The site on this BAR domain-containing protein posed the problem of covering a long, largely nonpolar helical surface, rich in leucine, methionine and phenylalanine, while accommodating the charged side chains scattered along it. Binding was never measured, and all structures and outcomes described here were computed predictions.

Target sequence: MRIPFKIGQPKKQIVPKTVERDFEREYGKLQQLEDQIKKLHKDMKKSTEADIAMSKSAVKISSDLLANPLCEQDQMFMETVTALDTAMRRMDTFNQEKVNQVQKTAIEPLKNNKQQHSLDVMASNLVLSTLEWEVKEVDEGVGLELLGYESANECESQAKQI

Starting minibinder sequence: MSSSSKSEKKELKEKLDEVYDIFSKILKKLLRYLEKNGGDDDDIARVKSLMKELKMLYVTAKAQLEAMQ

The 69-residue binder laid two helices against the site. Its first ran from target Leu70 and Leu65, past Met88 and Met91, to Val102, and its second returned from target Phe94 to Phe77. Binder Lys29, Asp43 and Glu53 formed salt bridges with target Asp51, Lys98 and Arg90, respectively. Each step made one or more swaps in the incumbent, the best binder so far, and was judged against it.

Step 1 changed Glu53 to Trp in the second helix, and predicted binding worsened sharply. The glutamate had paired with target Arg90, whereas the variant could not be placed reliably on the target. A bulky, neutral indole cannot form that salt bridge, which may explain the loss.

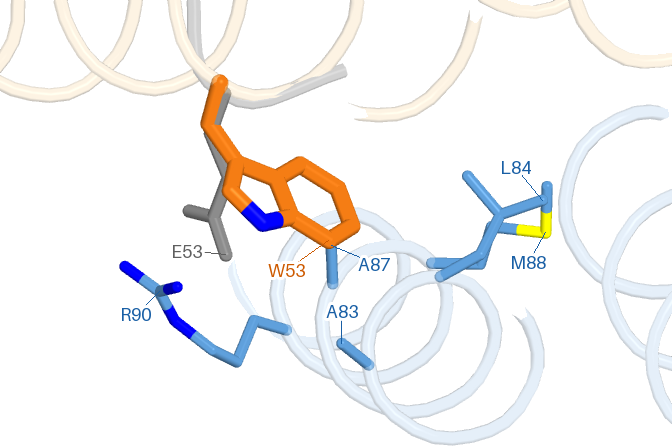
Glu53 to Trp, overlaid on the incumbent's pose near target Ala87 and Arg90, with the old side chain gray, the new one orange and target residues blue. These views use one predicted model apiece and draw its polar contacts as dashes; only those that persist from model to model count as bonds in the text.

With Ile22 to Gln, Leu54 to Met and Lys55 to Phe in step 2, predicted affinity fell steeply. In the incumbent, Ile22 had rested on target Ala58, Leu54 had grazed target Leu84, and Lys55 had lacked a consistent partner. No dependable complex emerged. A polar amide may have suited the alanine contact poorly, but the swaps were not tested separately.

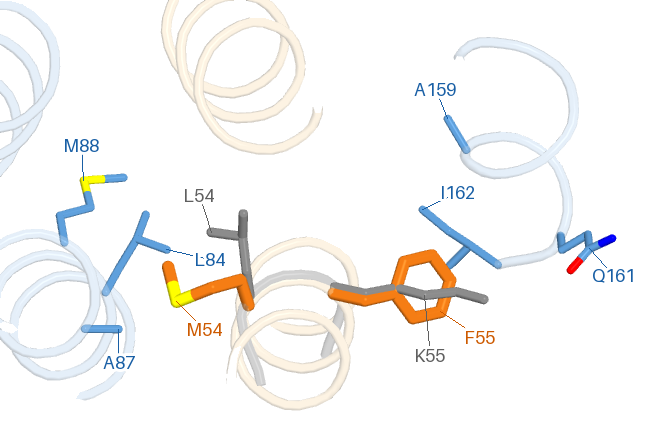
Lys55 to Phe and Leu54 to Met on the incumbent's pose, with target residues including Leu84, Ala87 and Met88.

With Leu12 to Asn installed in step 3, the design was predicted to be a far inferior binder. This first-helix leucine had nestled among target Leu65, Asn68, Leu70 and Phe77; the asparagine's contacts were uncertain. Burying an amide in this mostly oily patch was probably costly, and asparagine is also a poor helix former.

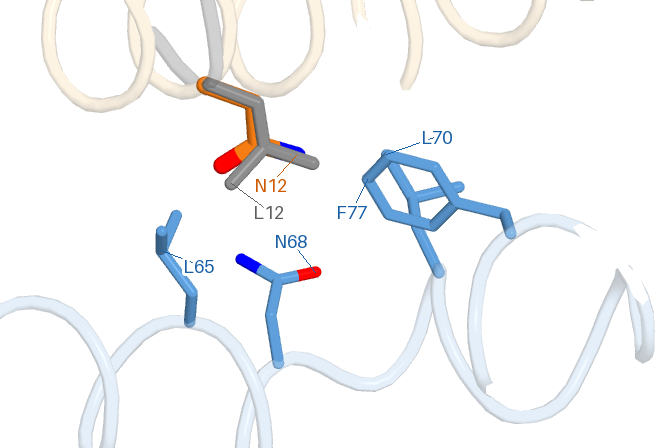
Leu12 to Asn on the incumbent's pose, among target Leu65, Asn68, Leu70 and Phe77.

Under Tyr20 to Leu, Asp43 to Thr and Glu53 to Tyr in step 4, computed affinity moved far downward. Binder Tyr20 had made no lasting contact, but the two acids had paired with target Lys98 and Arg90. The variant had no well-defined position. Removing both salt bridges was a plausible cause, consistent with step 1.

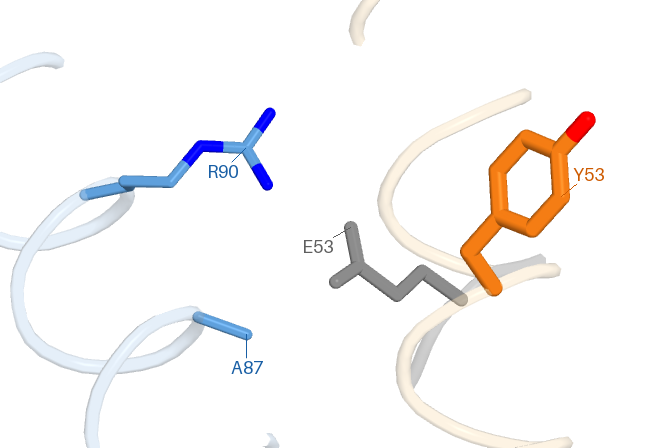
Glu53 to Tyr on the incumbent's pose, beside target Ala87 and Arg90.

Upon swapping Gln64 to Met in step 5, the complex was predicted to form much less readily. Near the end of the second helix, the glutamine had lain against target Phe77 and hydrogen-bonded to target Thr80. The new arrangement was unresolved, but methionine offers similar length without the amide, suggesting that the hydrogen bond mattered.

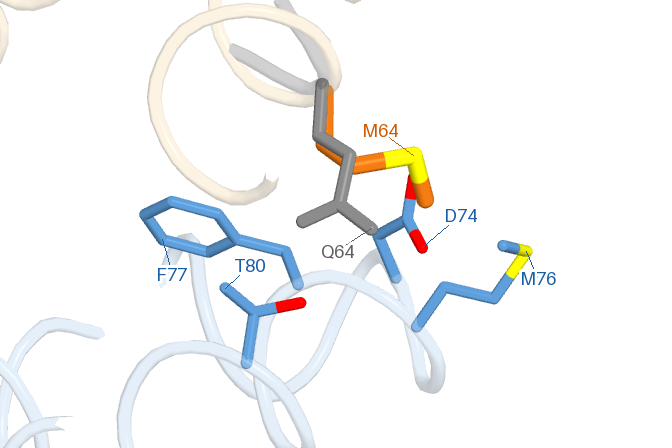
Gln64 to Met on the incumbent's pose, near target Met76, Phe77 and Thr80.

For step 6, Lys15 to Gln, Leu57 to Glu and Ala61 to Tyr, the computed verdict was much worse binding. Binder Lys15 had contacted target Leu65, binder Leu57 had covered target Ala83 and Leu84, and binder Ala61 had skimmed target Phe77 and Thr80. No trustworthy geometry was obtained. Either a carboxylate on a nonpolar patch or a large ring in a small space could have been responsible.

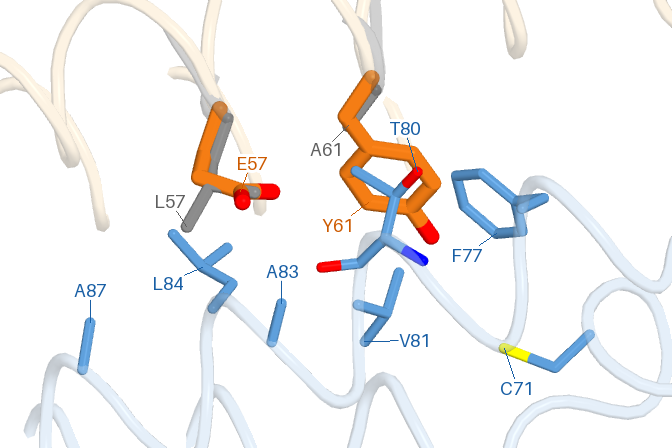
Leu57 to Glu and Ala61 to Tyr on the incumbent's pose, near target Phe77, Thr80, Ala83 and Leu84.

With Glu8 to Val, Phe23 to Tyr and Arg32 to Tyr in step 7, modelled affinity dropped heavily. These first-helix residues had met the target at Leu70, at the cluster of Ala58, Met88 and Met91, and marginally at Gly148, respectively. The added hydroxyl at position 23 may have fitted that nonpolar cluster badly, although the variant's placement was too uncertain to tell.

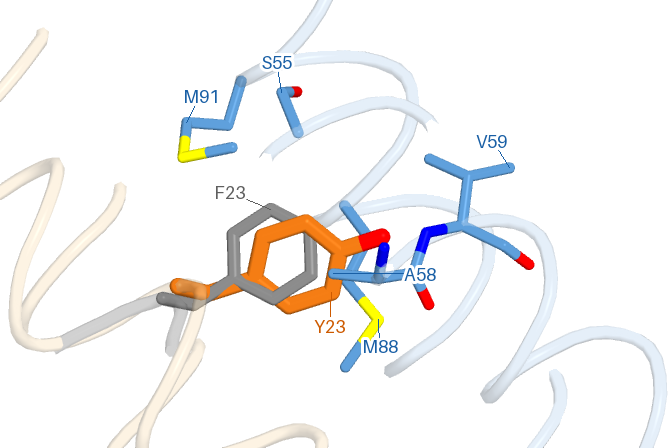
Phe23 to Tyr on the incumbent's pose, facing target Ala58, Met88 and Met91.

With Glu8 to Ile, Lys55 to Phe and Gln64 to Met installed, step 8 gave a binder predicted to be inferior. The amide that had bonded to target Thr80 was again absent, and no new contacts could be trusted. The decline was smaller than in step 5, so the isoleucine, at a position that had faced target Leu70, or the phenylalanine may have partly compensated.

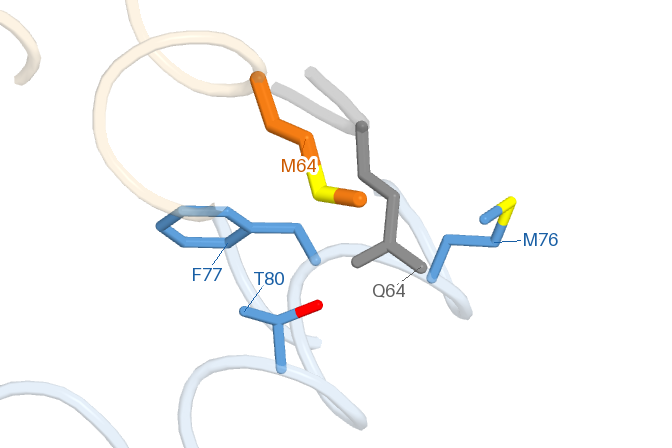
Gln64 to Met, with target Met76, Phe77 and Thr80.

Under Glu8 to Leu, Lys36 to Asn and Asp43 to Trp in step 9, expected affinity moved sharply downward. Binder Glu8 had touched target Leu70, and binder Lys36 had only brushed target Glu132. The aspartate had both leaned on target Phe94 and paired with target Lys98. The variant found no reliable fit, perhaps because that salt bridge was removed, as in step 4. The starting design remained the incumbent.

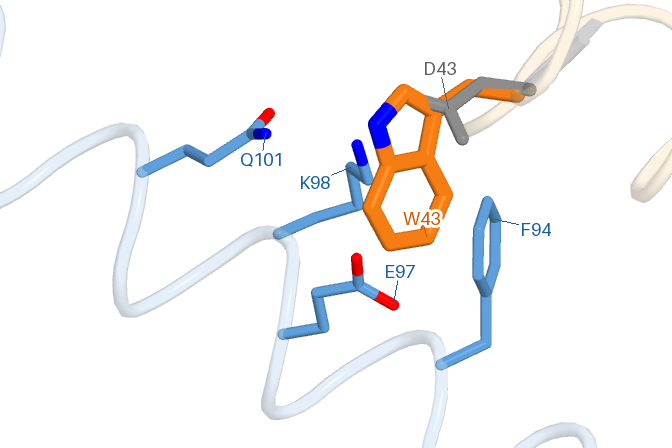
Asp43 to Trp on the incumbent's pose, near target Phe94, Glu97, Lys98 and Gln101.

Upon swapping Glu8 to Arg, Leu12 to Ala and Leu54 to Ile in step 10, the complex was predicted to form far more readily. Arg8 reached target Pro69 as well as Leu70. Ala12 kept only faint contact with target Leu65, Asn68 and Leu70, and lost Phe77. Ile54 settled against target Ala87 and Met88, whereas the leucine had merely grazed Leu84. The binder also shifted, bringing its Lys15 against target Asp64 and taking its Phe23 off target Ala58.

The branched isoleucine may have filled the center better, while alanine, small and helix-favoring, may have allowed the shift without the polarity of the asparagine in step 3. No swap could be credited alone, and all three were carried forward.

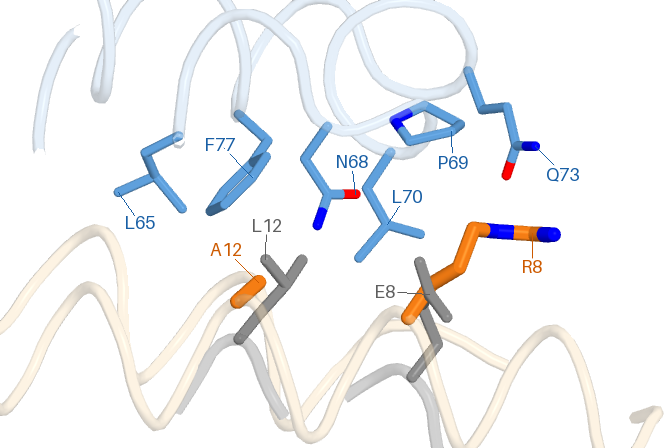
Leu12 to Ala and Glu8 to Arg, with target Leu65, Asn68, Pro69, Leu70 and Phe77.

The verdict on step 11, Phe23 to Ala, was improved predicted binding. Like the ring before it, the alanine contacted target Met88 and Met91. Binder Leu34 gained contact with target Phe94, while binder Ile22 left target Ala58. The ring may have been too bulky for the helix to seat well, a reading also compatible with the tyrosine in step 7. This variant became the incumbent.

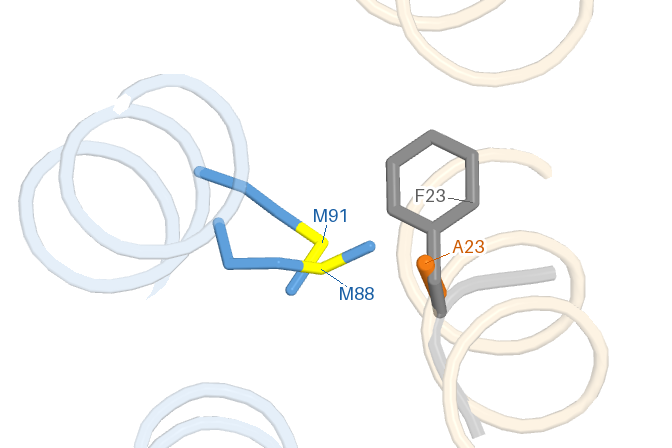
Phe23 to Ala, opposite target Met88 and Met91.

With Glu53 to Gly in step 12, predicted affinity fell a long way. The charge that had paired with target Arg90 was gone, and the binder could not be positioned with confidence. Glycine can also destabilize a helix, but the lost salt bridge was the simplest explanation shared with tryptophan and tyrosine at this position.

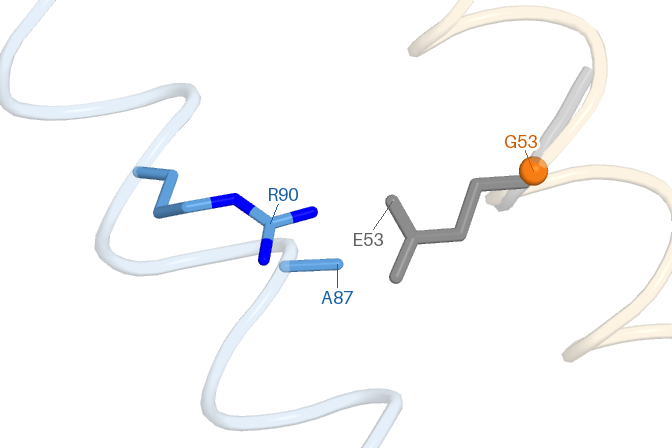
Glu53 to Gly on the incumbent's pose, beside target Ala87 and Arg90.

With Thr60 to Lys installed in step 13, the design was modelled as a roughly equivalent binder. Both side chains lay against target Thr80 from the second helix, so lysine's hydrocarbon stem presumably stood in for threonine. The swap was not retained.

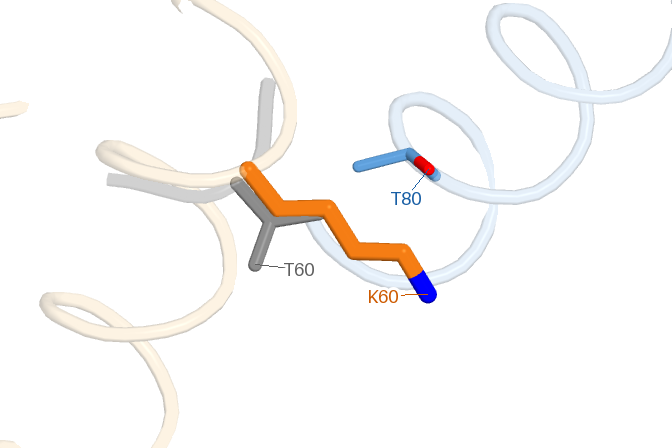
Thr60 to Lys, next to target Thr80.

Under Val19 to Gly in step 14, computed affinity hardly moved. The first-helix valine had engaged target Ala58, Ile61 and Met88, while glycine scarcely reached the latter two. Binder Lys15 lost target Asp64, but binder Ile54 gained target Met91, which may have offset the losses. The incumbent kept its valine.

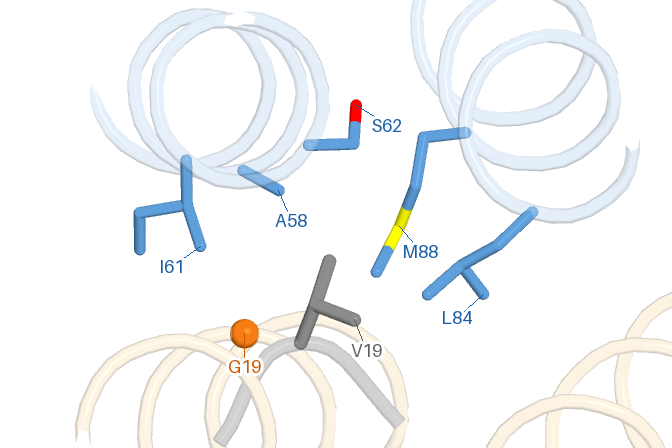
Val19 to Gly, with target residues including Ala58, Ile61 and Met88.

Upon swapping Ala12 to Lys, Lys15 to Arg and Leu16 to Glu in step 15, the complex was expected to form far less readily. All three original residues had bordered target Leu65, with the lysine also reaching target Ile61 and Asp64. The new contacts could not be established. Charges at binder positions 12 and 16 probably suited this nonpolar patch poorly, though their effects were not separated.

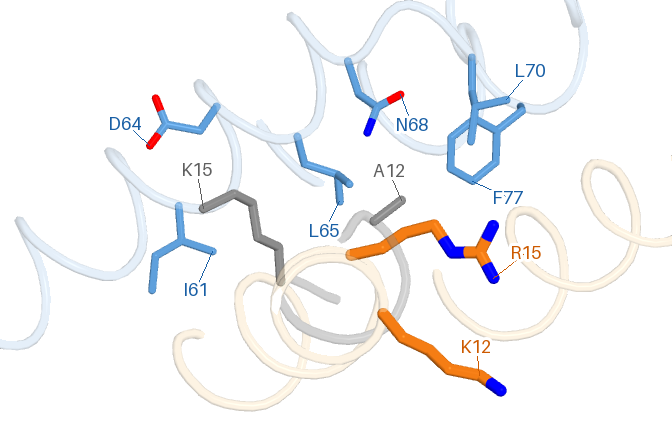
Lys15 to Arg and Ala12 to Lys on the incumbent's pose, near target Ile61, Asp64, Leu65 and Leu70.

For step 16, Met68 to Ile, predicted binding held about steady. In the binder's terminal loop, both residues contacted target Leu70, Asp74 and Phe77, suggesting that either nonpolar shape could cover this patch. Methionine was kept.

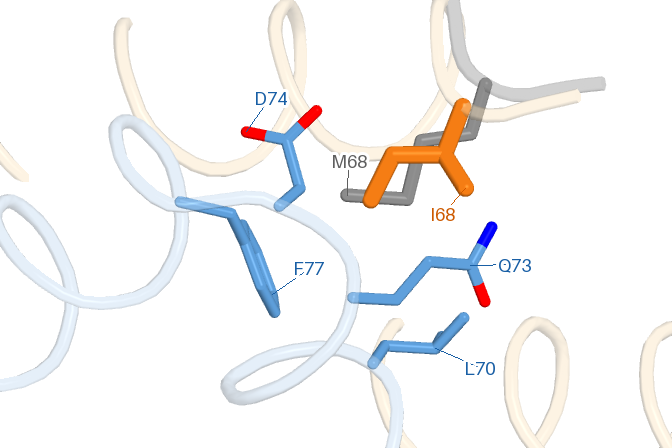
Met68 to Ile, with target Leu70, Gln73, Asp74 and Phe77.

The best design overall was that of step 11, carrying Glu8 to Arg, Leu12 to Ala, Phe23 to Ala and Leu54 to Ile. It had a confidently modelled interface and was predicted to bind far better than the start.

Final sequence: MSSSSKSRKKEAKEKLDEVYDIASKILKKLLRYLEKNGGDDDDIARVKSLMKEIKMLYVTAKAQLEAMQ

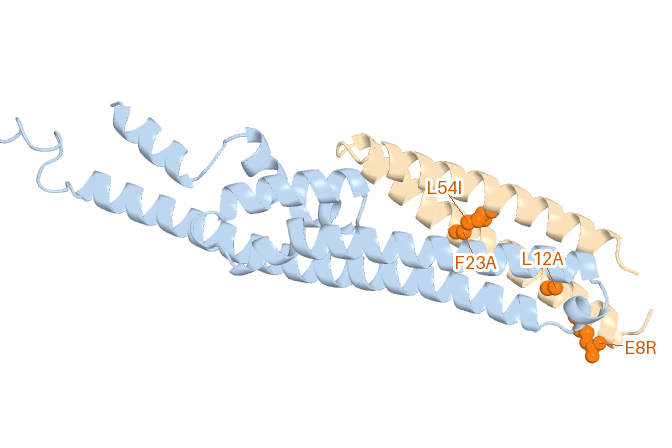
The whole final complex, with the target pale blue, the binder pale orange and the side chains that differ from the start as orange spheres.

Overall, the predictions favored a nonpolar binder face of moderate bulk. At its center, a small Ala23 and an aliphatic Ile54 met target Met88, with binder Ile26, Leu27 and Leu50 around target Met91. Binder Leu30, Leu34 and Val47 covered target Phe94, while binder Leu16 and Leu57 covered target Leu65 and Leu84, respectively. Arg8 and Ala12, favored as a set with Ile54, lay near target Leu70, and the arginine residue made a backbone hydrogen bond with target Asn68.

The predictions also favored matched polar partners: an acid at binder position 53 for target Arg90, a glutamine at 64 for target Thr80 and, less certainly, an acid at 43 for target Lys98. Binder positions 19, 60 and 68 each tolerated the one alternative tried. The changes to avoid were loss of those polar pairs, an aromatic ring at 23, a polar side chain at 12 and, judging only from combined swaps, charge at 16 or 57.